The target was a DUF3081 family protein: MDNKLTIKEFLRVFDCVRSSGKLLDNRYVLDEISAWHDYDGYTCWLGYKDVTVTLMFHGSLKIEFDKSSNYSDFTNQCLAMITANHSVKES

The starting design was a nanobody (VHH), numbered sequentially along its chain: QVQLQESGGGLVQAGGSLRLSCAASGTTDGIIQSGWYRQAPGKEREFVATIVLDVMKHYADSVKGRFTISRDNAKNTVYLQMNSLKPEDTAVYYCAVDEDYGGDWDYWGQGTQVTVSS

Co-folded model of the target and the binder:
């Protein structure tokens, strides 16, 4: 069974890292996950070790990594971050 | 399950400004993308602006530099700041929201009239 990050999950993580992360070298960083976008807002990225996930305008993800264990760690951290964010969010 | 209520429309002279609001209620925590469209009498509805979350913004060429889209996540409200208004901006303005970041908008408001007099 393939665990692929969805665009919705990507955006939830992106929002979390941007809102709660520290700005370092034009990237927001939270829990080793970095988030950045181009100035005109057509492309967003998440990074984690050798993993880079690119969200392109009109809704496609490009996933790049060298080590599959890093991608597995990345996806697990993304899901944990989404879960923690929902638990903290007030109505 | 999302209800949208636009406000802030009205009559303004050319060169003036208006700020439109689109308040979302219901199950709003799934909203990923918000946008504004407009429709002038006898014309097709046209894209004005979108915002993904509160970050990625896109504008129609005809409004770049004059209009600004923004989102207040705490209020579940999307805004359209319209400056340097022109008579050709006259239209009914509709807000829309999307939960999937796809091609289709899941919910639409009923619209608010903006009229720009020369």
């Amino acid at each position: 069974m393939d665990n692929k990050l969805t665009i919705k999950e990507f955006l939830r993580v992106f929002d979390c890292v941007r809102s709660s992360g520290k700005l370092l070298d034009n990237r927001y960083v939270l829990d080793e996950i970095s988030a950045w976008h181009d100035y005109d807002g057509y492309t967003c990225w998440l990074g984690y070790k050798d993993v880079t996930v690119t969200l392109m305008f009109h809704g496609s993800l490009k996933i790049e990594f060298d080590k599959s264990s890093n991608y597995s760690d990345f996806t697990n951290q993304c899901l944990a971050m989404i879960t923690a964010n929902h638990s903290v969010k007030e109505s | 399950q999302v209800q949208l209520q636009e406000s802030g429309g009205g009559l303004v002279q050319a060169g003036g400004s208006l700020r439109l609001s689109c308040a979302a209620s219901g199950t709003t925590d799934g909203i990923i993308q918000s946008g504004w469209y407009r429709q002038a009498p006898g014309k097709e509805r046209e894209f004005v602006a979108t915002i993904v979350l509160d970050v990625m913004k896109h504008y129609a060429d005809s409004v770049k530099g004059r209009f600004t889209i923004s989102r207040d996540n705490a209020k579940n409200t999307v805004y359209l700041q319209m400056n340097s208004l022109k008579p050709e901006d006259t239209a009914v303005y509709y807000c829309a929201v999307d939960e999937d970041y796809g091609g289709d908008w899941d919910y639409w408001g009923q619209g608010t009239q903006v009229t720009v007099s020369s």

All structures and effects on binding described here came from computational prediction, not from laboratory measurement.

The first variant, D54->Y, exchanged a small acidic side chain in the binder's CDR2 loop for a large aromatic one. D54 had no assignable partners, because the starting design could not be placed reliably on the target. The substitution was computed to be unfavorable, and the starting sequence remained the working design. The variant's placement was also uncertain, so no contact explained the result.

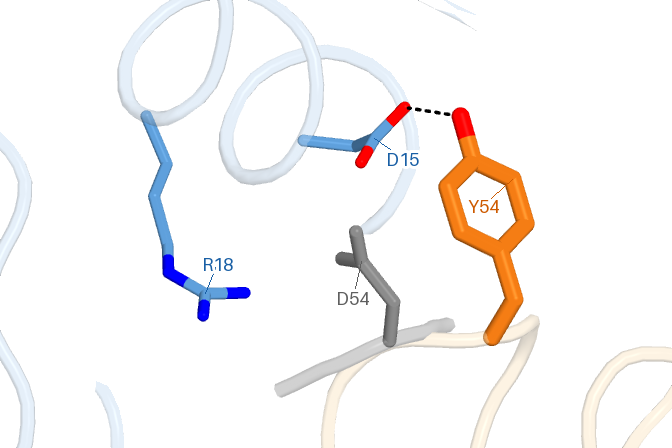
The binder's D54->Y is shown with the old side chain in gray, the new one in orange, and target residues D15 and R18 in blue. Throughout, dashed lines are the polar contacts of just the one model drawn; the text goes by what most predictions agree on, which may be fewer bonds.

Next door in CDR2, V55->Q put a longer, polar amide in place of a branched hydrophobic residue whose contacts were unknown. This change was computed to be unfavorable and was dropped. Q55 had no dependable contacts either. Losing nonpolar surface may have mattered, though that inference rested on chemistry alone.

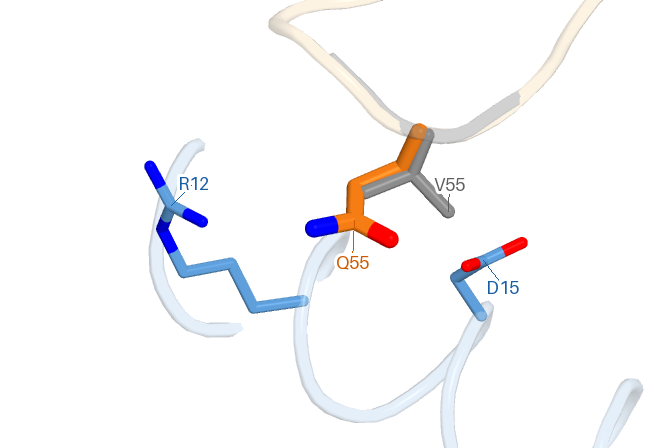
V55->Q is shown with target residues R12 and D15, with the old binder laid onto the new pose.

In CDR3, Y101->K replaced an aromatic ring, which had no established partner, with a flexible, positively charged chain. The computed effect was unfavorable, so tyrosine stayed. With the binding mode unresolved, the loss of the ring could not be separated from the arrival of the charge.

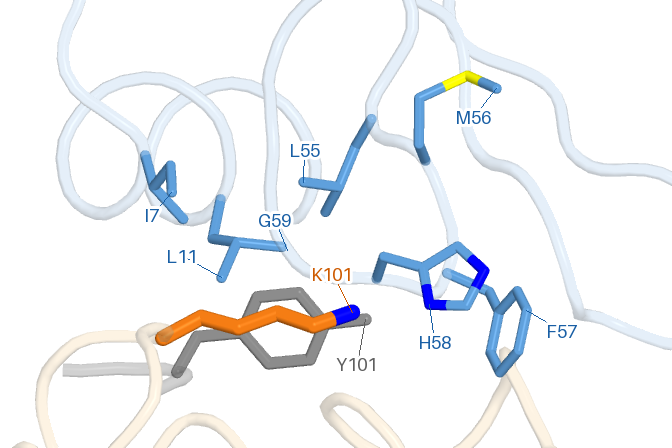
Y101->K is shown with target residues including I7, L11 and F57.

L53->K brought lysine into CDR2, at a leucine whose neighbors on the target were undefined. It was computed to be unfavorable and was not kept. No trustworthy pose emerged to say why, although in general a charged group costs more to remove from water than leucine does.

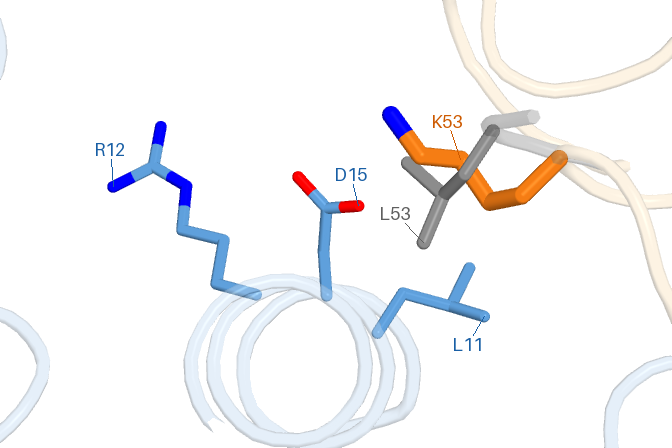
L53->K is shown with target residues L11, R12 and D15.

The variant L53->R/Y101->F placed a positive charge in CDR2 and removed the hydroxyl from the CDR3 tyrosine. Neither original residue had known contacts. Together the substitutions were computed to be unfavorable, and both were discarded. The complex remained uncertain. A poor tolerance for positive charge at binder position 53 would fit both arginine and lysine, but the phenylalanine could also have been responsible here.

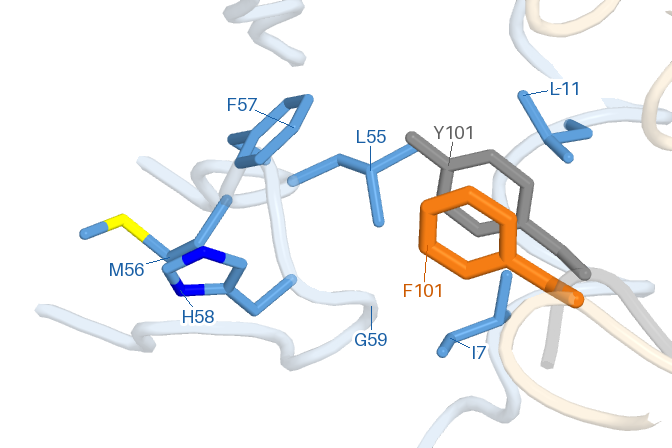
The Y101->F substitution of this pair is shown with target residues including I7, L11 and F57.

In CDR1, I32->Q swapped a hydrophobic side chain with no defined contacts for a polar one. The change was computed to be about neutral, and the working design kept isoleucine. Since the variant also lacked a reliable position on the target, the tie said little about which chemistry this site preferred.

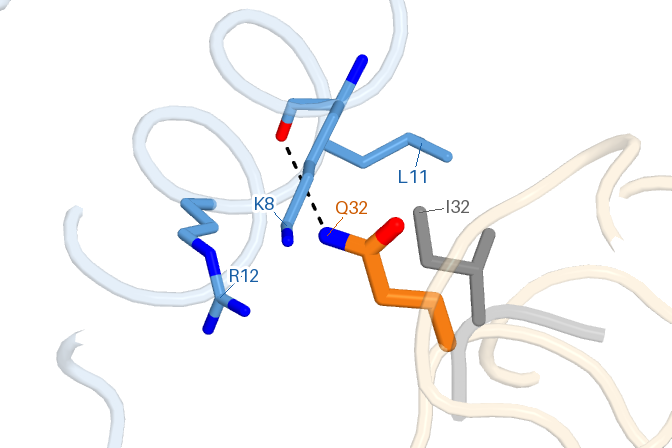
I32->Q is shown with target residues K8, L11 and R12.

Y101->T kept a hydroxyl in CDR3 but removed the ring, whose partners were still unknown. Threonine was computed to be unfavorable and was set aside. Its contacts could not be read, though the result, like that for lysine, suggested some value in a large aromatic side chain here.

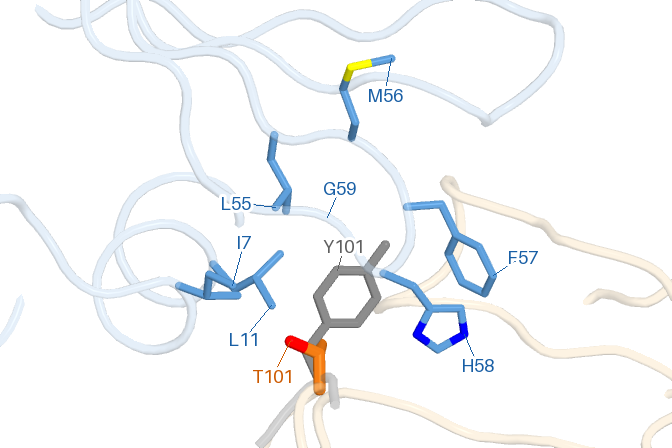
Y101->T is shown with target residues including I7, L11, M56 and F57.

D54->N/Y101->G neutralized the CDR2 aspartate while preserving its shape, and removed the CDR3 side chain altogether. What the old residues touched was undetermined. The pair was computed to be unfavorable, leaving the working design unchanged. No clear pose resulted, and the lost charge, the lost ring or the added flexibility of glycine could each have contributed.

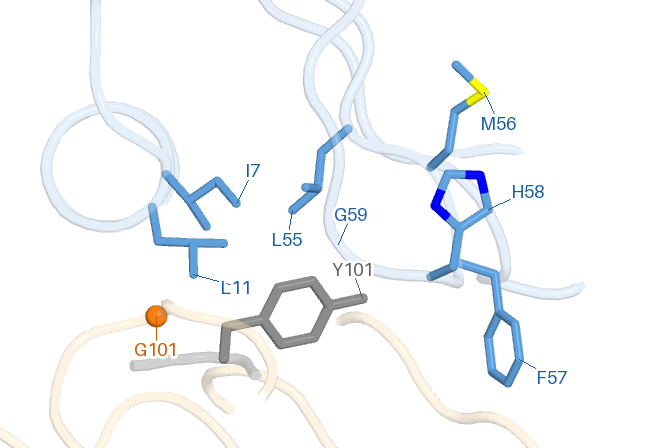
The Y101->G substitution of this pair is shown with target residues including I7, L11 and F57.

With V55->I, the CDR2 valine, still without assigned partners, grew by one carbon. This was computed to make essentially no difference, and valine was retained. The placement stayed ambiguous, but the contrast with glutamine was consistent with a preference for a nonpolar residue at binder position 55.

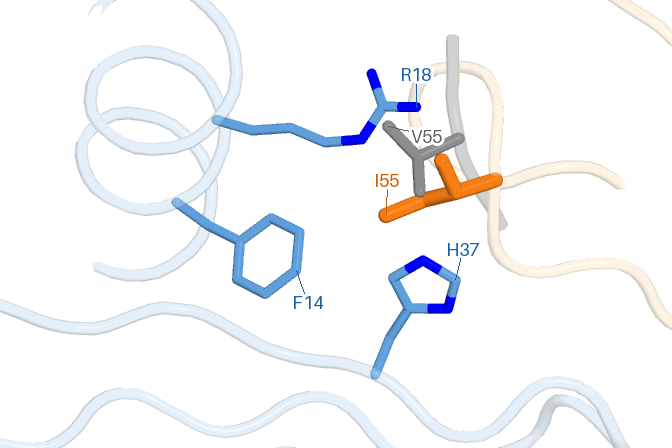
V55->I is shown with target residues F14, R18 and H37.

L53->V/K57->Y shortened the CDR2 leucine and turned a lysine in the same loop into an aromatic residue. Neither had identifiable contacts beforehand. The combination was computed to be unfavorable and was not carried forward. It gave no credible interface, and the effect could not be assigned to either substitution.

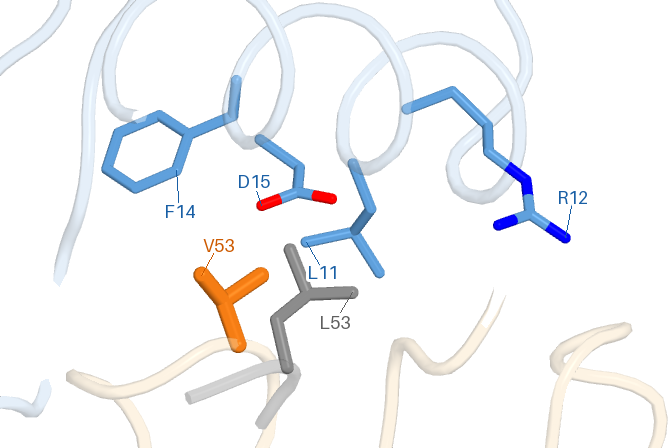
The L53->V substitution of this pair is shown with target residues L11, R12, F14 and D15.

K57->W changed that same CDR2 lysine, with its undefined contacts, to tryptophan. The substitution was computed to be strongly favorable, and the variant became the working design. The nanobody now took a well-defined position. Its W57 lay against D40 and G41 in a target loop and hydrogen-bonded to the backbone of D40, while its own backbone bonded to that of G41.

Glycine leaves the main chain exposed, so the broad, flat indole probably found a surface there that a flexible lysine could not cover. Tyrosine had brought no such gain, but its ring is smaller and it had been tried only alongside L53->V.

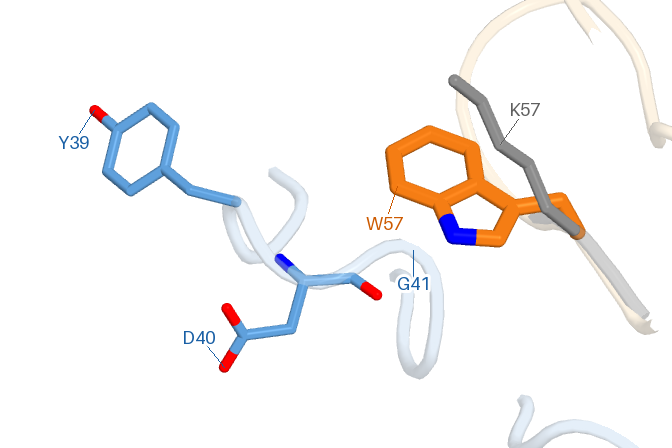
K57->W is shown with target residues Y39, D40 and G41, with the old binder laid onto the new pose.

The next substitution was I32->L in CDR1, where isoleucine rested against the target's helical residues L11 and R12. It was computed to be favorable and joined W57 in the working design. L32 kept those contacts and also reached target K8, while binder V55 gained contact with target C44. Leucine branches farther from the backbone than isoleucine, which may have fitted it better against L11 and the hydrocarbon stems of K8 and R12. Even charged residues can offer nonpolar surface.

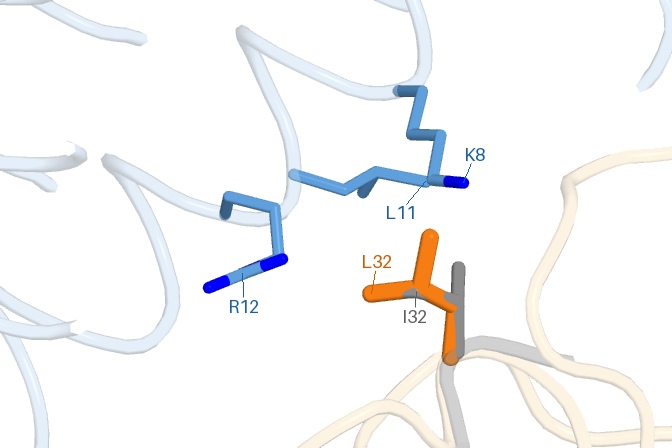
I32->L is shown with target residues K8, L11 and R12.

G30->R/H58->G added a long, positive side chain to CDR1 and removed a ring from CDR2. Binder G30 had made no persistent contact, whereas binder H58 had leaned on target F57. The pair was computed to be favorable, and both substitutions were adopted.

R30 lay against target D15 and formed a salt bridge with it, hydrogen-bonded to S19, and made a backbone hydrogen bond to R12. It also came near the like charge of target K89. G58 only grazed target F57, but binder T50 now packed against that ring. Elsewhere, binder D100 gained packing and a salt bridge with target K8, and binder V55 lost its contact with target C44. The new polar interactions along the helix plausibly outweighed the losses, although neither substitution was tested alone.

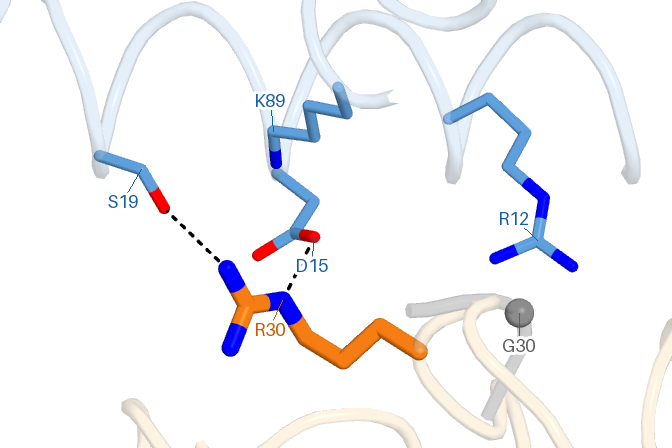
The G30->R substitution of this pair is shown with target residues R12, D15, S19 and K89.

In CDR3, E99->Q removed the charge from a glutamate that only brushed target R12. The computed effect was about neutral, so E99 stayed. Q99 made the same marginal contact. The glutamate had apparently gained little from the arginine, a reminder that opposite charges in the same neighborhood need not form a useful pair.

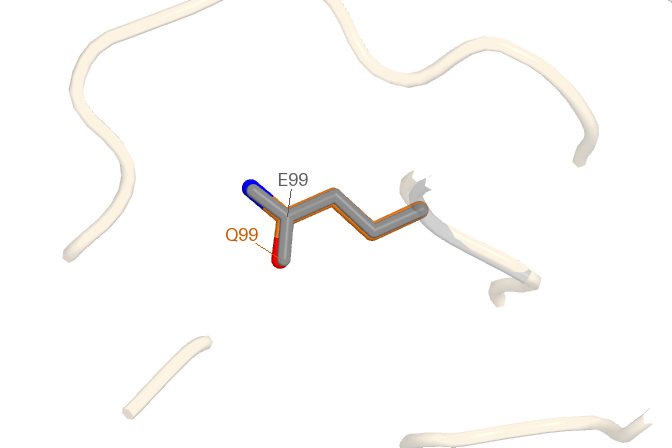
E99->Q is shown with no target residue close enough to be drawn.

W57->P put proline in place of the CDR2 tryptophan, which had covered target D40 and G41 and shared a backbone hydrogen bond with G41. This variant was computed to be strongly unfavorable, and the working design kept tryptophan. P57 touched target Y42 instead, and the backbone bond was gone. Binder V55 picked up target G41 and C44, but binder R30 lost its interactions with D15 and S19 and sat near the target's positive R12.

Proline has neither a broad aromatic face nor a backbone NH, and either lack could have loosened the hold on the target loop. The changes over in CDR1 suggested that position 57 helped to orient the whole binder.

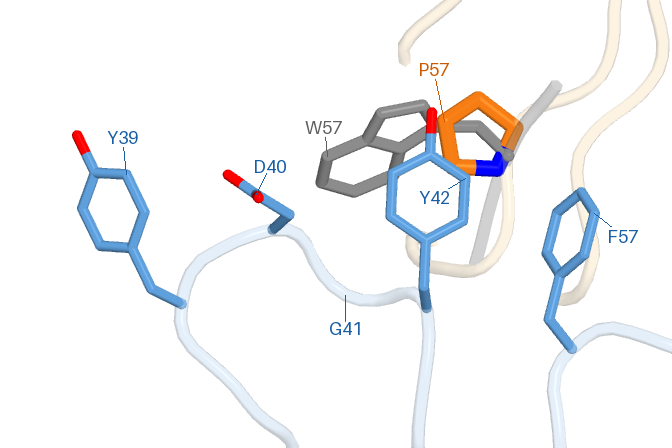
W57->P is shown with target residues Y39, D40, G41, Y42 and F57.

Q33->E turned a CDR1 amide with no lasting target contact into a carboxylate of nearly the same shape. The substitution was computed to be favorable and entered the working design. E33 packed against the target's H58 and hydrogen-bonded to it. A carboxylate is a stronger hydrogen-bond acceptor than an amide, which probably made it a better partner for the histidine ring.

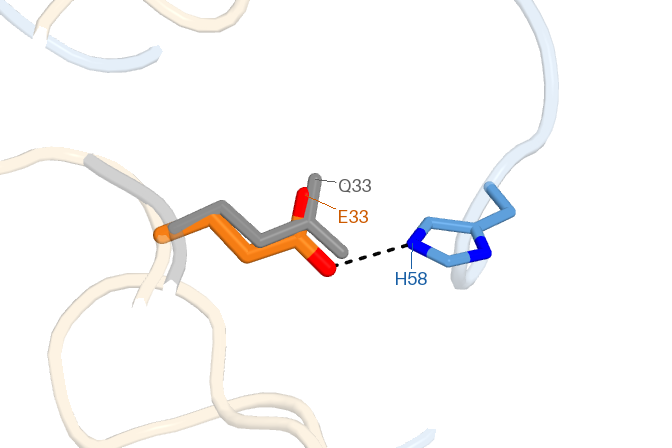
Q33->E is shown with the target's H58.

The best design overall carried G30->R/I32->L/Q33->E/K57->W/H58->G. It had a confidently predicted interface and was computed to be far more favorable than the start.

Its sequence was: QVQLQESGGGLVQAGGSLRLSCAASGTTDRILESGWYRQAPGKEREFVATIVLDVMWGYADSVKGRFTISRDNAKNTVYLQMNSLKPEDTAVYYCAVDEDYGGDWDYWGQGTQVTVSS

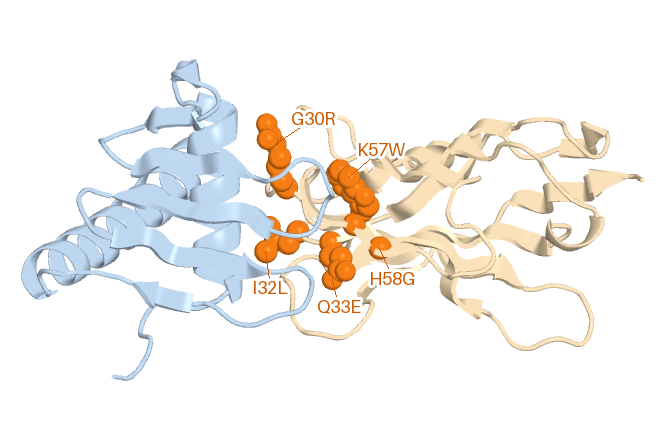
The whole final complex is shown with the target in pale blue, the binder in pale orange, and the side chains that differ from the start as orange spheres.

Against this target, the predictions favored above all a tryptophan at binder position 57, lying on the target's D40 and G41 with its backbone free to hydrogen-bond. Beside it, the binder's flexible, nonpolar M56 contacted target G41, Y42, T43, C44, L55 and F57. Binder T50 and V52 also met target F57, and V52 reached L11, though positions 50, 52 and 56 were never varied. Glutamate was preferred to glutamine at binder position 33, facing target H58.

Along the target helix, the predictions favored nonpolar packing flanked by complementary charges. In the final model, binder L32 covered target K8, L11 and R12, binder Y101 met I7 and L11, binder L53 lay on D15, and binder V55 touched F14 and the strand residue H37. Salt bridges joined binder R30, D54 and D100 to target D15, R18 and K8, respectively, with R30 supported only in combination with glycine at binder position 58.

The clearest thing to avoid was proline at binder position 57. More tentatively, because those variants had no reliable pose, the predictions favored keeping leucine over a positive residue at 53, aspartate over tyrosine at 54, a branched nonpolar residue over glutamine at 55, and tyrosine over lysine or threonine at 101.